# Editing a nanobody against a Nitrospirota response regulator

The target is a response regulator transcription factor from Nitrospirota, or possibly one domain of it.

Target sequence: MPTALKKAVVEIKKEVVPNPVKARQITPREMEVLRLAALGFKNREIAEQLGVRPKTVETHRANIMNKLAFRNVAQLVRYAIAKGIIPIDAE

Starting nanobody: QLQLVESGGGLVQAGGSMRLSCAASGTFSLMSTGWHRQAPGKQRELVAKIFVGRTDYDDSVKGRFTISRDNTKNTVYLQMNSLKVEDTAVYYCAARPVFNSGLAYWGQGTQVTVSS

Predicted structure:
Amino acid sequence: MPTALKKAVVEIKKEVVPNPVKARQITPREMEVLRLAALGFKNREIAEQLGVRPKTVETHRANIMNKLAFRNVAQLVRYAIAKGIIPIDAE
Amino acid sequence: QLQLVESGGGLVQAGGSMRLSCAASGTFSLMSTGWHRQAPGKQRELVAKIFVGRTDYDDSVKGRFTISRDNTKNTVYLQMNSLKVEDTAVYYCAARPVFNSGLAYWGQGTQVTVSS
């Protein structure tokens, strides 16, 4: 893992409370949705990419917003940038 | 770890069509997937790639080749139309992580031979 991504992953872990209240943790699937949503993809596009129904993506987005106390997509995008979970400029 | 298996290659006449398939052992998730090719004595080169419905093609195949991805079947396709002798190569399926620096996964390759 590149140093910048390792640092961003550590910062994300600090946002997630390490305790028995597991319902407040971002699941691996929710993280995938968060990453794609932060890049501005629509629910239909995210659903197709992940092989799920758009309703499933809606549910994941709602759970993310609730767990991280976001009221709008701008807060989600700011969070993604602040935590360094945007894509690696790899190509 | 993801395993990729190509199929659909073979011999085809110039001007013909061929469809390559790449089946994965698991989901592609947040991976960019695509096709590369290597002609004899040449370097492996990108042919096409796709991520979240966004496609990118090498100029030499644009308008003739179409990449698509079915995430419910964990499969990537390359539809090759108007084939030319210059398209003769071993075609490789690849999957690359987008959100981390993990290594790409490669298939074994499938031969495509275009005869005049």

The site on the target is part helix and part loop. It combines nonpolar residues, including Leu36, Leu39, Phe41 and Ile86, with polar ones such as Glu32, Arg35, Glu45, Gln49 and Glu91.

All structures here are predictions, and the outcomes are computed from them rather than measured. Each candidate carries two edits in the nanobody's binding loops (CDR1, CDR2 and CDR3) and is compared with the parent, the best design so far.

## Ser29 to Ile, Val98 to Met

What do Ser29 to Ile in CDR1 and Val98 to Met in CDR3 do?

Predicted affinity decreases, so the parent stays. Ile29 keeps a backbone hydrogen bond to target Gln49 and rests against Gln49 and Leu50, but loses serine's hydrogen bond to target Glu32. Met98 only grazes target Pro87, where valine packs. Either loss could matter.

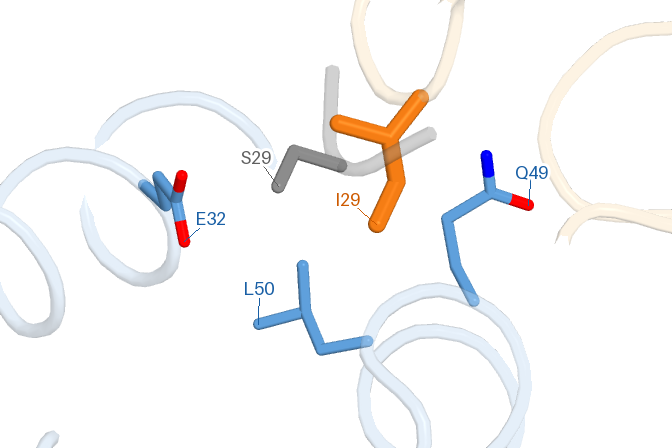
Ser29 to Ile, with the old side chain gray, the new one orange, and target Glu32, Gln49 and Leu50 blue. Here and below, any dashes link polar atoms that lie close in one sampled model; a bond that most other predictions lack is treated as absent in the text.

## Ser29 to Asn, Leu30 to Asn

How does CDR1 take Ser29 to Asn with Leu30 to Asn?

The candidate scores far below the parent and is dropped. The parent's Leu30 lies against target Glu32, Arg35 and Leu36, and a polar amide may replace that nonpolar contact poorly. This is an inference, since the candidate cannot be placed reliably.

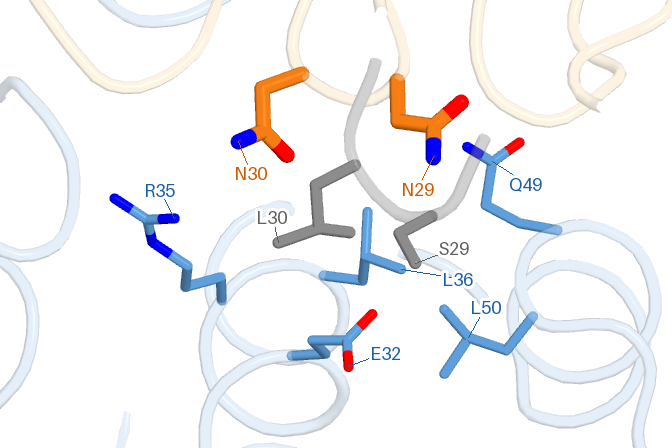
Ser29 to Asn and Leu30 to Asn, with target Glu32, Arg35, Leu36 and Gln49.

## Phe99 to Ile, Asn100 to Arg

What follows from Phe99 to Ile and Asn100 to Arg in CDR3?

They are predicted to weaken binding greatly and are discarded. In the parent, Phe99 spans target Arg35, Leu36, Leu39, Ile86 and Pro87, while Asn100 just brushes target Ile88. The new arrangement is uncertain, but isoleucine may cover this largely nonpolar patch less well than a ring.

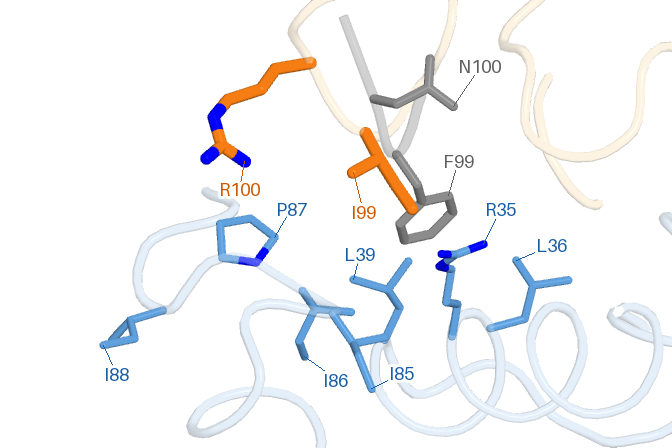
Phe99 to Ile and Asn100 to Arg, with target Arg35, Leu39, Ile86 and Ile88.

## Ser29 to Asp, Thr33 to Met

Do Ser29 to Asp and Thr33 to Met suit CDR1?

The pair is predicted to be highly damaging, and the parent stands. Aspartate puts a negative charge where serine bonds to target Glu32, so repulsion is plausible. Thr33 has no consistent target contact, and neither new side chain can be located with confidence.

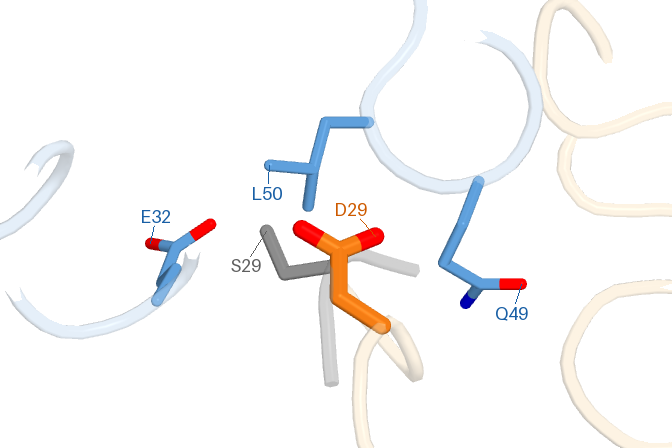
Ser29 to Asp, with target Glu32, Gln49 and Leu50.

## Val52 to Ile, Arg54 to Tyr

What happens in CDR2 with Val52 to Ile and Arg54 to Tyr?

Predicted affinity decreases sharply, and neither edit is kept. Val52 sits against target Phe41, Glu45 and Gln49, while Arg54 lies on that Phe41 and forms a salt bridge with Glu45. No dependable complex emerges, but tyrosine gives up the charge and isoleucine may crowd valine's space.

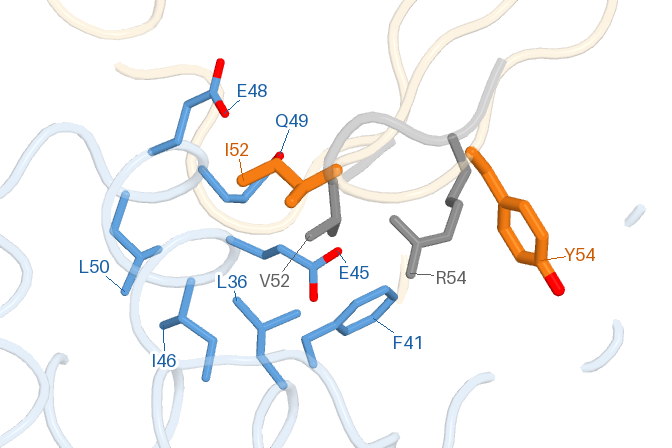
Val52 to Ile and Arg54 to Tyr, overlaid on the parent's pose, with target Phe41, Glu45 and Gln49.

## Leu30 to Arg, Phe99 to Leu

How do Leu30 to Arg and Phe99 to Leu fare together?

The candidate is predicted to bind much more weakly and is set aside. Both original residues touch target Arg35 and Leu36. Although the new contacts are unknown, arginine could repel that Arg35, and leucine offers less surface than phenylalanine.

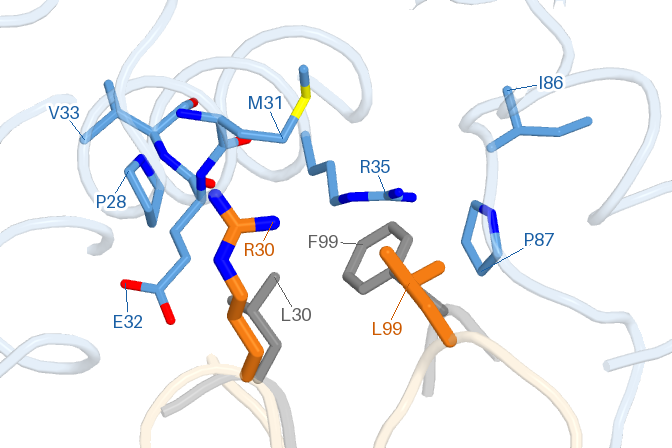
Leu30 to Arg and Phe99 to Leu, overlaid on the parent's pose, with target Glu32, Arg35 and Ile86.

## Phe51 to Leu, Val98 to Ser

What comes of Phe51 to Leu in CDR2 with Val98 to Ser?

This pair scores far below the parent, which remains. Phe51 contacts target Leu36 and Gln49, and Val98 meets target Pro87. Both edits remove nonpolar surface, a possible cause, though the candidate's placement is too uncertain to tell.

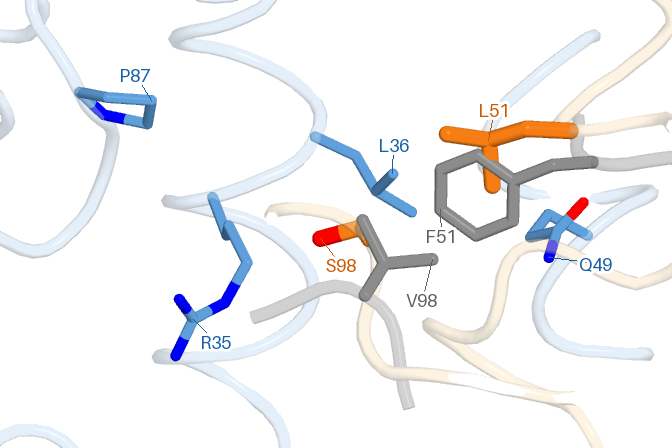
Phe51 to Leu and Val98 to Ser, with target Leu36, Gln49 and Pro87.

## Lys49 to Leu, Arg54 to Lys

How does CDR2 respond to Lys49 to Leu and Arg54 to Lys?

The edits are predicted to be severely damaging and are dropped. The parent's Lys49 scarcely reaches target Glu91. Lysine at 54 stays positive but lacks arginine's flat guanidinium group, which may suit target Phe41 and Glu45. Without a reliable structure, the cause stays open.

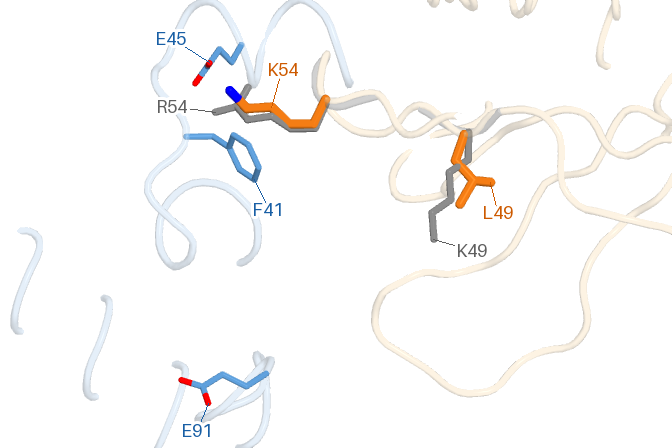
Lys49 to Leu and Arg54 to Lys, with target Phe41, Glu45 and Glu91.

## Gly53 to Thr, Pro97 to Asp

What do Gly53 to Thr in CDR2 and Pro97 to Asp in CDR3 do?

Predicted affinity increases, and this candidate becomes the parent. Gly53 has no steady partner, whereas Thr53 packs against target Glu45 and hydrogen-bonds to it, as suits a hydroxyl beside a carboxylate. Position 97 makes no consistent contact before or after.

The nanobody also shifts. Its Ser32 gains a hydrogen bond to target Glu91, and its Phe51 trades target Gln49 for Leu39 and Phe41. Its Leu30 leaves target Arg35, and its Val52 loses a backbone hydrogen bond to target Gln49. Thr53 offers the visible explanation, but replacing proline could also help by reshaping CDR3.

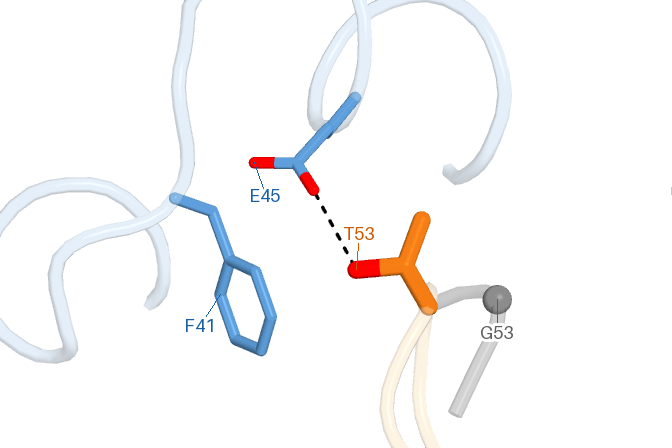
Gly53 to Thr, with target Phe41 and Glu45.

## Thr53 to His, Phe99 to Arg

Where do Thr53 to His and Phe99 to Arg lead?

They are predicted to weaken binding greatly, so the parent stays. With no trustworthy placement, the reasons are tentative: histidine may not reproduce threonine's fit against target Glu45, and arginine brings positive charge to a mostly nonpolar patch beside target Arg35.

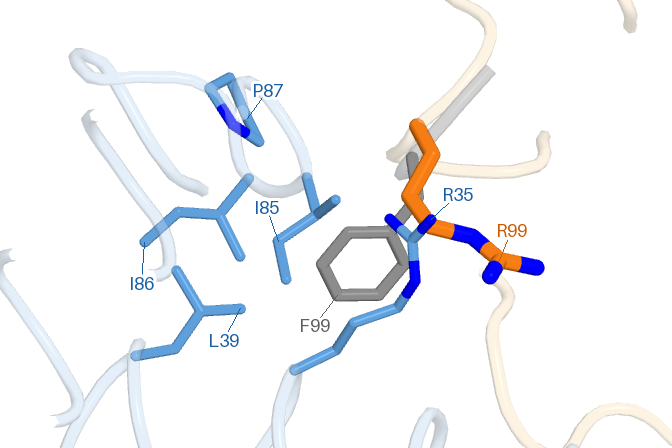
Phe99 to Arg, overlaid on the parent's pose, with target Arg35, Leu39, Ile86 and Pro87.

## Thr53 to Gln, Phe99 to His

What about Thr53 to Gln with Phe99 to His?

The candidate scores far below the parent and is discarded. Glutamine can form hydrogen bonds but may be too long beside target Glu45. Histidine keeps a ring, though perhaps too polar a one for target Leu39 and Ile86. The new contacts remain unresolved.

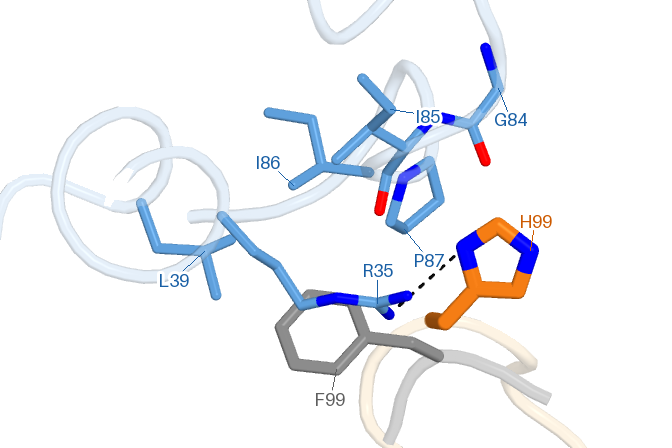
Phe99 to His, with target Arg35, Leu39, Ile86 and Pro87.

## Phe51 to Leu, Thr53 to Arg

Do Phe51 to Leu and Thr53 to Arg suit CDR2?

Predicted affinity decreases steeply, and the parent stands. Its Phe51 covers target Leu36, Leu39 and Phe41, which leucine may not span. Arginine could in principle pair with target Glu45, but is much bulkier than threonine. No clear binding arrangement is found.

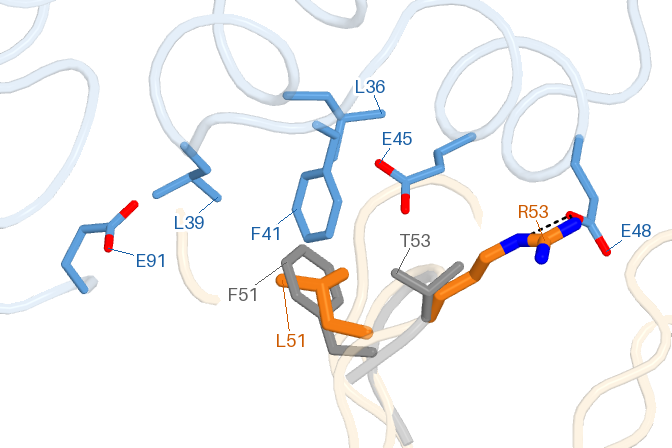
Phe51 to Leu and Thr53 to Arg, with target Leu36, Leu39, Phe41 and Glu45.

## Ser32 to Arg, Phe99 to Ala

How do Ser32 to Arg in CDR1 and Phe99 to Ala fare?

The candidate is predicted to bind more weakly and is not kept. Arg32 only skims target Glu91, losing serine's hydrogen bond. Ala99 still meets target Arg35 but no longer Leu39, Ile86 or Pro87. Both losses may contribute, though the contacts do not explain why the drop is milder than in the other candidates lacking Phe99.

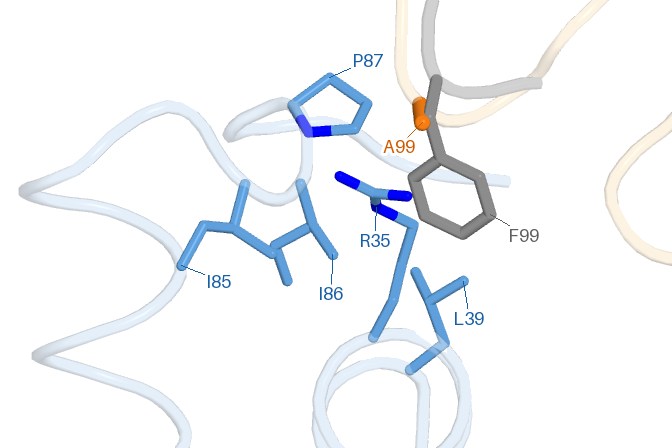
Phe99 to Ala, with target Arg35, Leu39, Ile86 and Pro87.

## Leu30 to Lys, Val52 to Gln

What follows from Leu30 to Lys and Val52 to Gln?

The pair is predicted to be very damaging and is dropped. Leu30 rests on target Glu32 and Leu36, and Val52 on target Phe41, Glu45 and Gln49. The candidate's geometry is uncertain, but long polar side chains may pack poorly here despite the nearby acids.

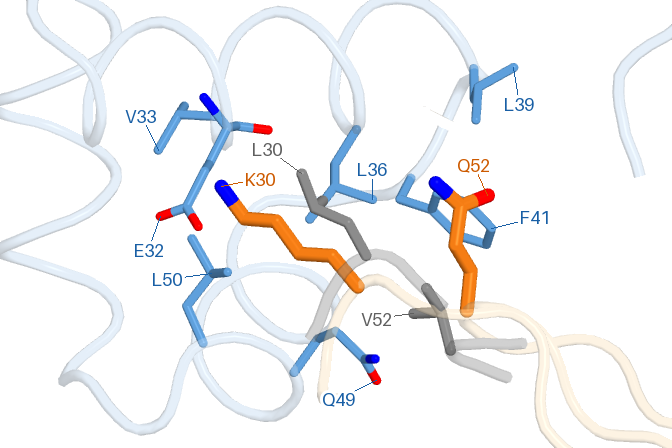
Leu30 to Lys and Val52 to Gln, overlaid on the parent's pose, with target Glu32, Leu36, Phe41 and Gln49.

## Phe28 to His, Phe51 to Leu

What happens with Phe28 to His in CDR1 and Phe51 to Leu?

This candidate scores far below the parent, which remains. Phe28 has only a glancing contact with target Gln49, so suspicion falls on losing the well-packed Phe51 ring. No reliable complex supports this, and histidine might also disturb CDR1.

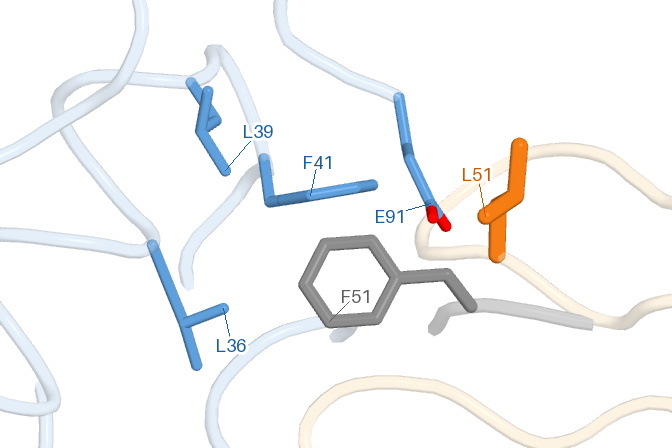
Phe51 to Leu, overlaid on the parent's pose, with target Leu36, Leu39 and Phe41.

## Phe28 to Leu, Ser29 to Ile

How does CDR1 take Phe28 to Leu with Ser29 to Ile?

The candidate is predicted to bind more tightly and becomes the parent. Leu28, like phenylalanine, hardly meets target Gln49. Ile29 keeps the backbone hydrogen bond to that Gln49 and adds nonpolar contact with target Leu50. In the nanobody framework, Asn71 moves its hydrogen bond from the backbone of target Glu48 to that of Gln49.

Ser29 to Ile also appears in the lower-scoring candidate with Val98 to Met. Here, however, serine has no bond to target Glu32 to lose, which may explain the contrast, as may the different partner edit.

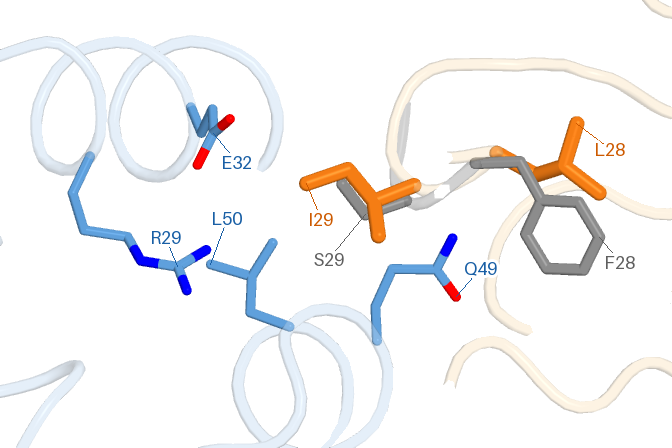
Phe28 to Leu and Ser29 to Ile, with target Glu32, Gln49 and Leu50.

## What does this target want from a binder?

The best design combines Phe28 to Leu, Ser29 to Ile, Gly53 to Thr and Pro97 to Asp. It scores far above the start, and its interface is predicted with moderate confidence.

Final nanobody: QLQLVESGGGLVQAGGSMRLSCAASGTLILMSTGWHRQAPGKQRELVAKIFVTRTDYDDSVKGRFTISRDNTKNTVYLQMNSLKVEDTAVYYCAARDVFNSGLAYWGQGTQVTVSS

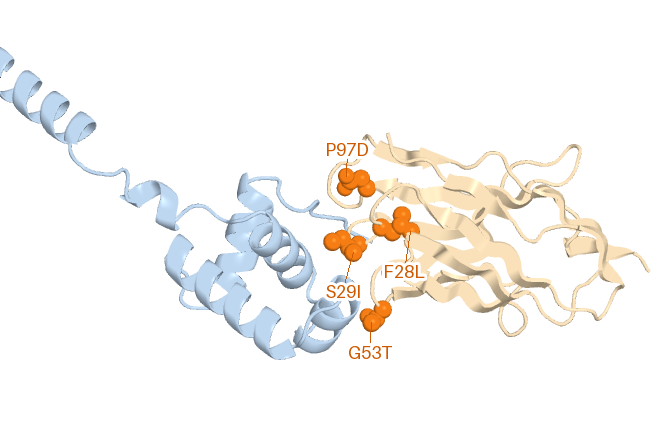
The whole final complex, with the target pale blue, the nanobody pale orange and the side chains that differ from the start as orange spheres.

The predictions favor a nonpolar center. Nanobody Phe51 and Phe99 share target Leu36 and Leu39, with the former also reaching target Phe41 and the latter target Arg35 and Ile86. Aliphatic side chains flank them: Ile29 on target Leu50, Leu30 on target Leu36 and Val52 on target Phe41.

Around this center, they favor small hydroxyl side chains facing acids, with Thr53 at target Glu45 and Ser32 at target Glu91. In the final model, that Glu91 also forms salt bridges with nanobody Lys49 and Arg96. Nanobody Arg54 lies on target Phe41 and bonds to the target backbone, while framework Arg69 and Asn71 bond to target Gln49.

The predictions disfavor candidates that replace Phe51, Phe99 or Arg54, make positions 30 or 52 polar, enlarge Ser32 or Thr53, or put asparagine or aspartate at 29. Because the edits all come in pairs, each of these preferences for a single nanobody position remains an inference.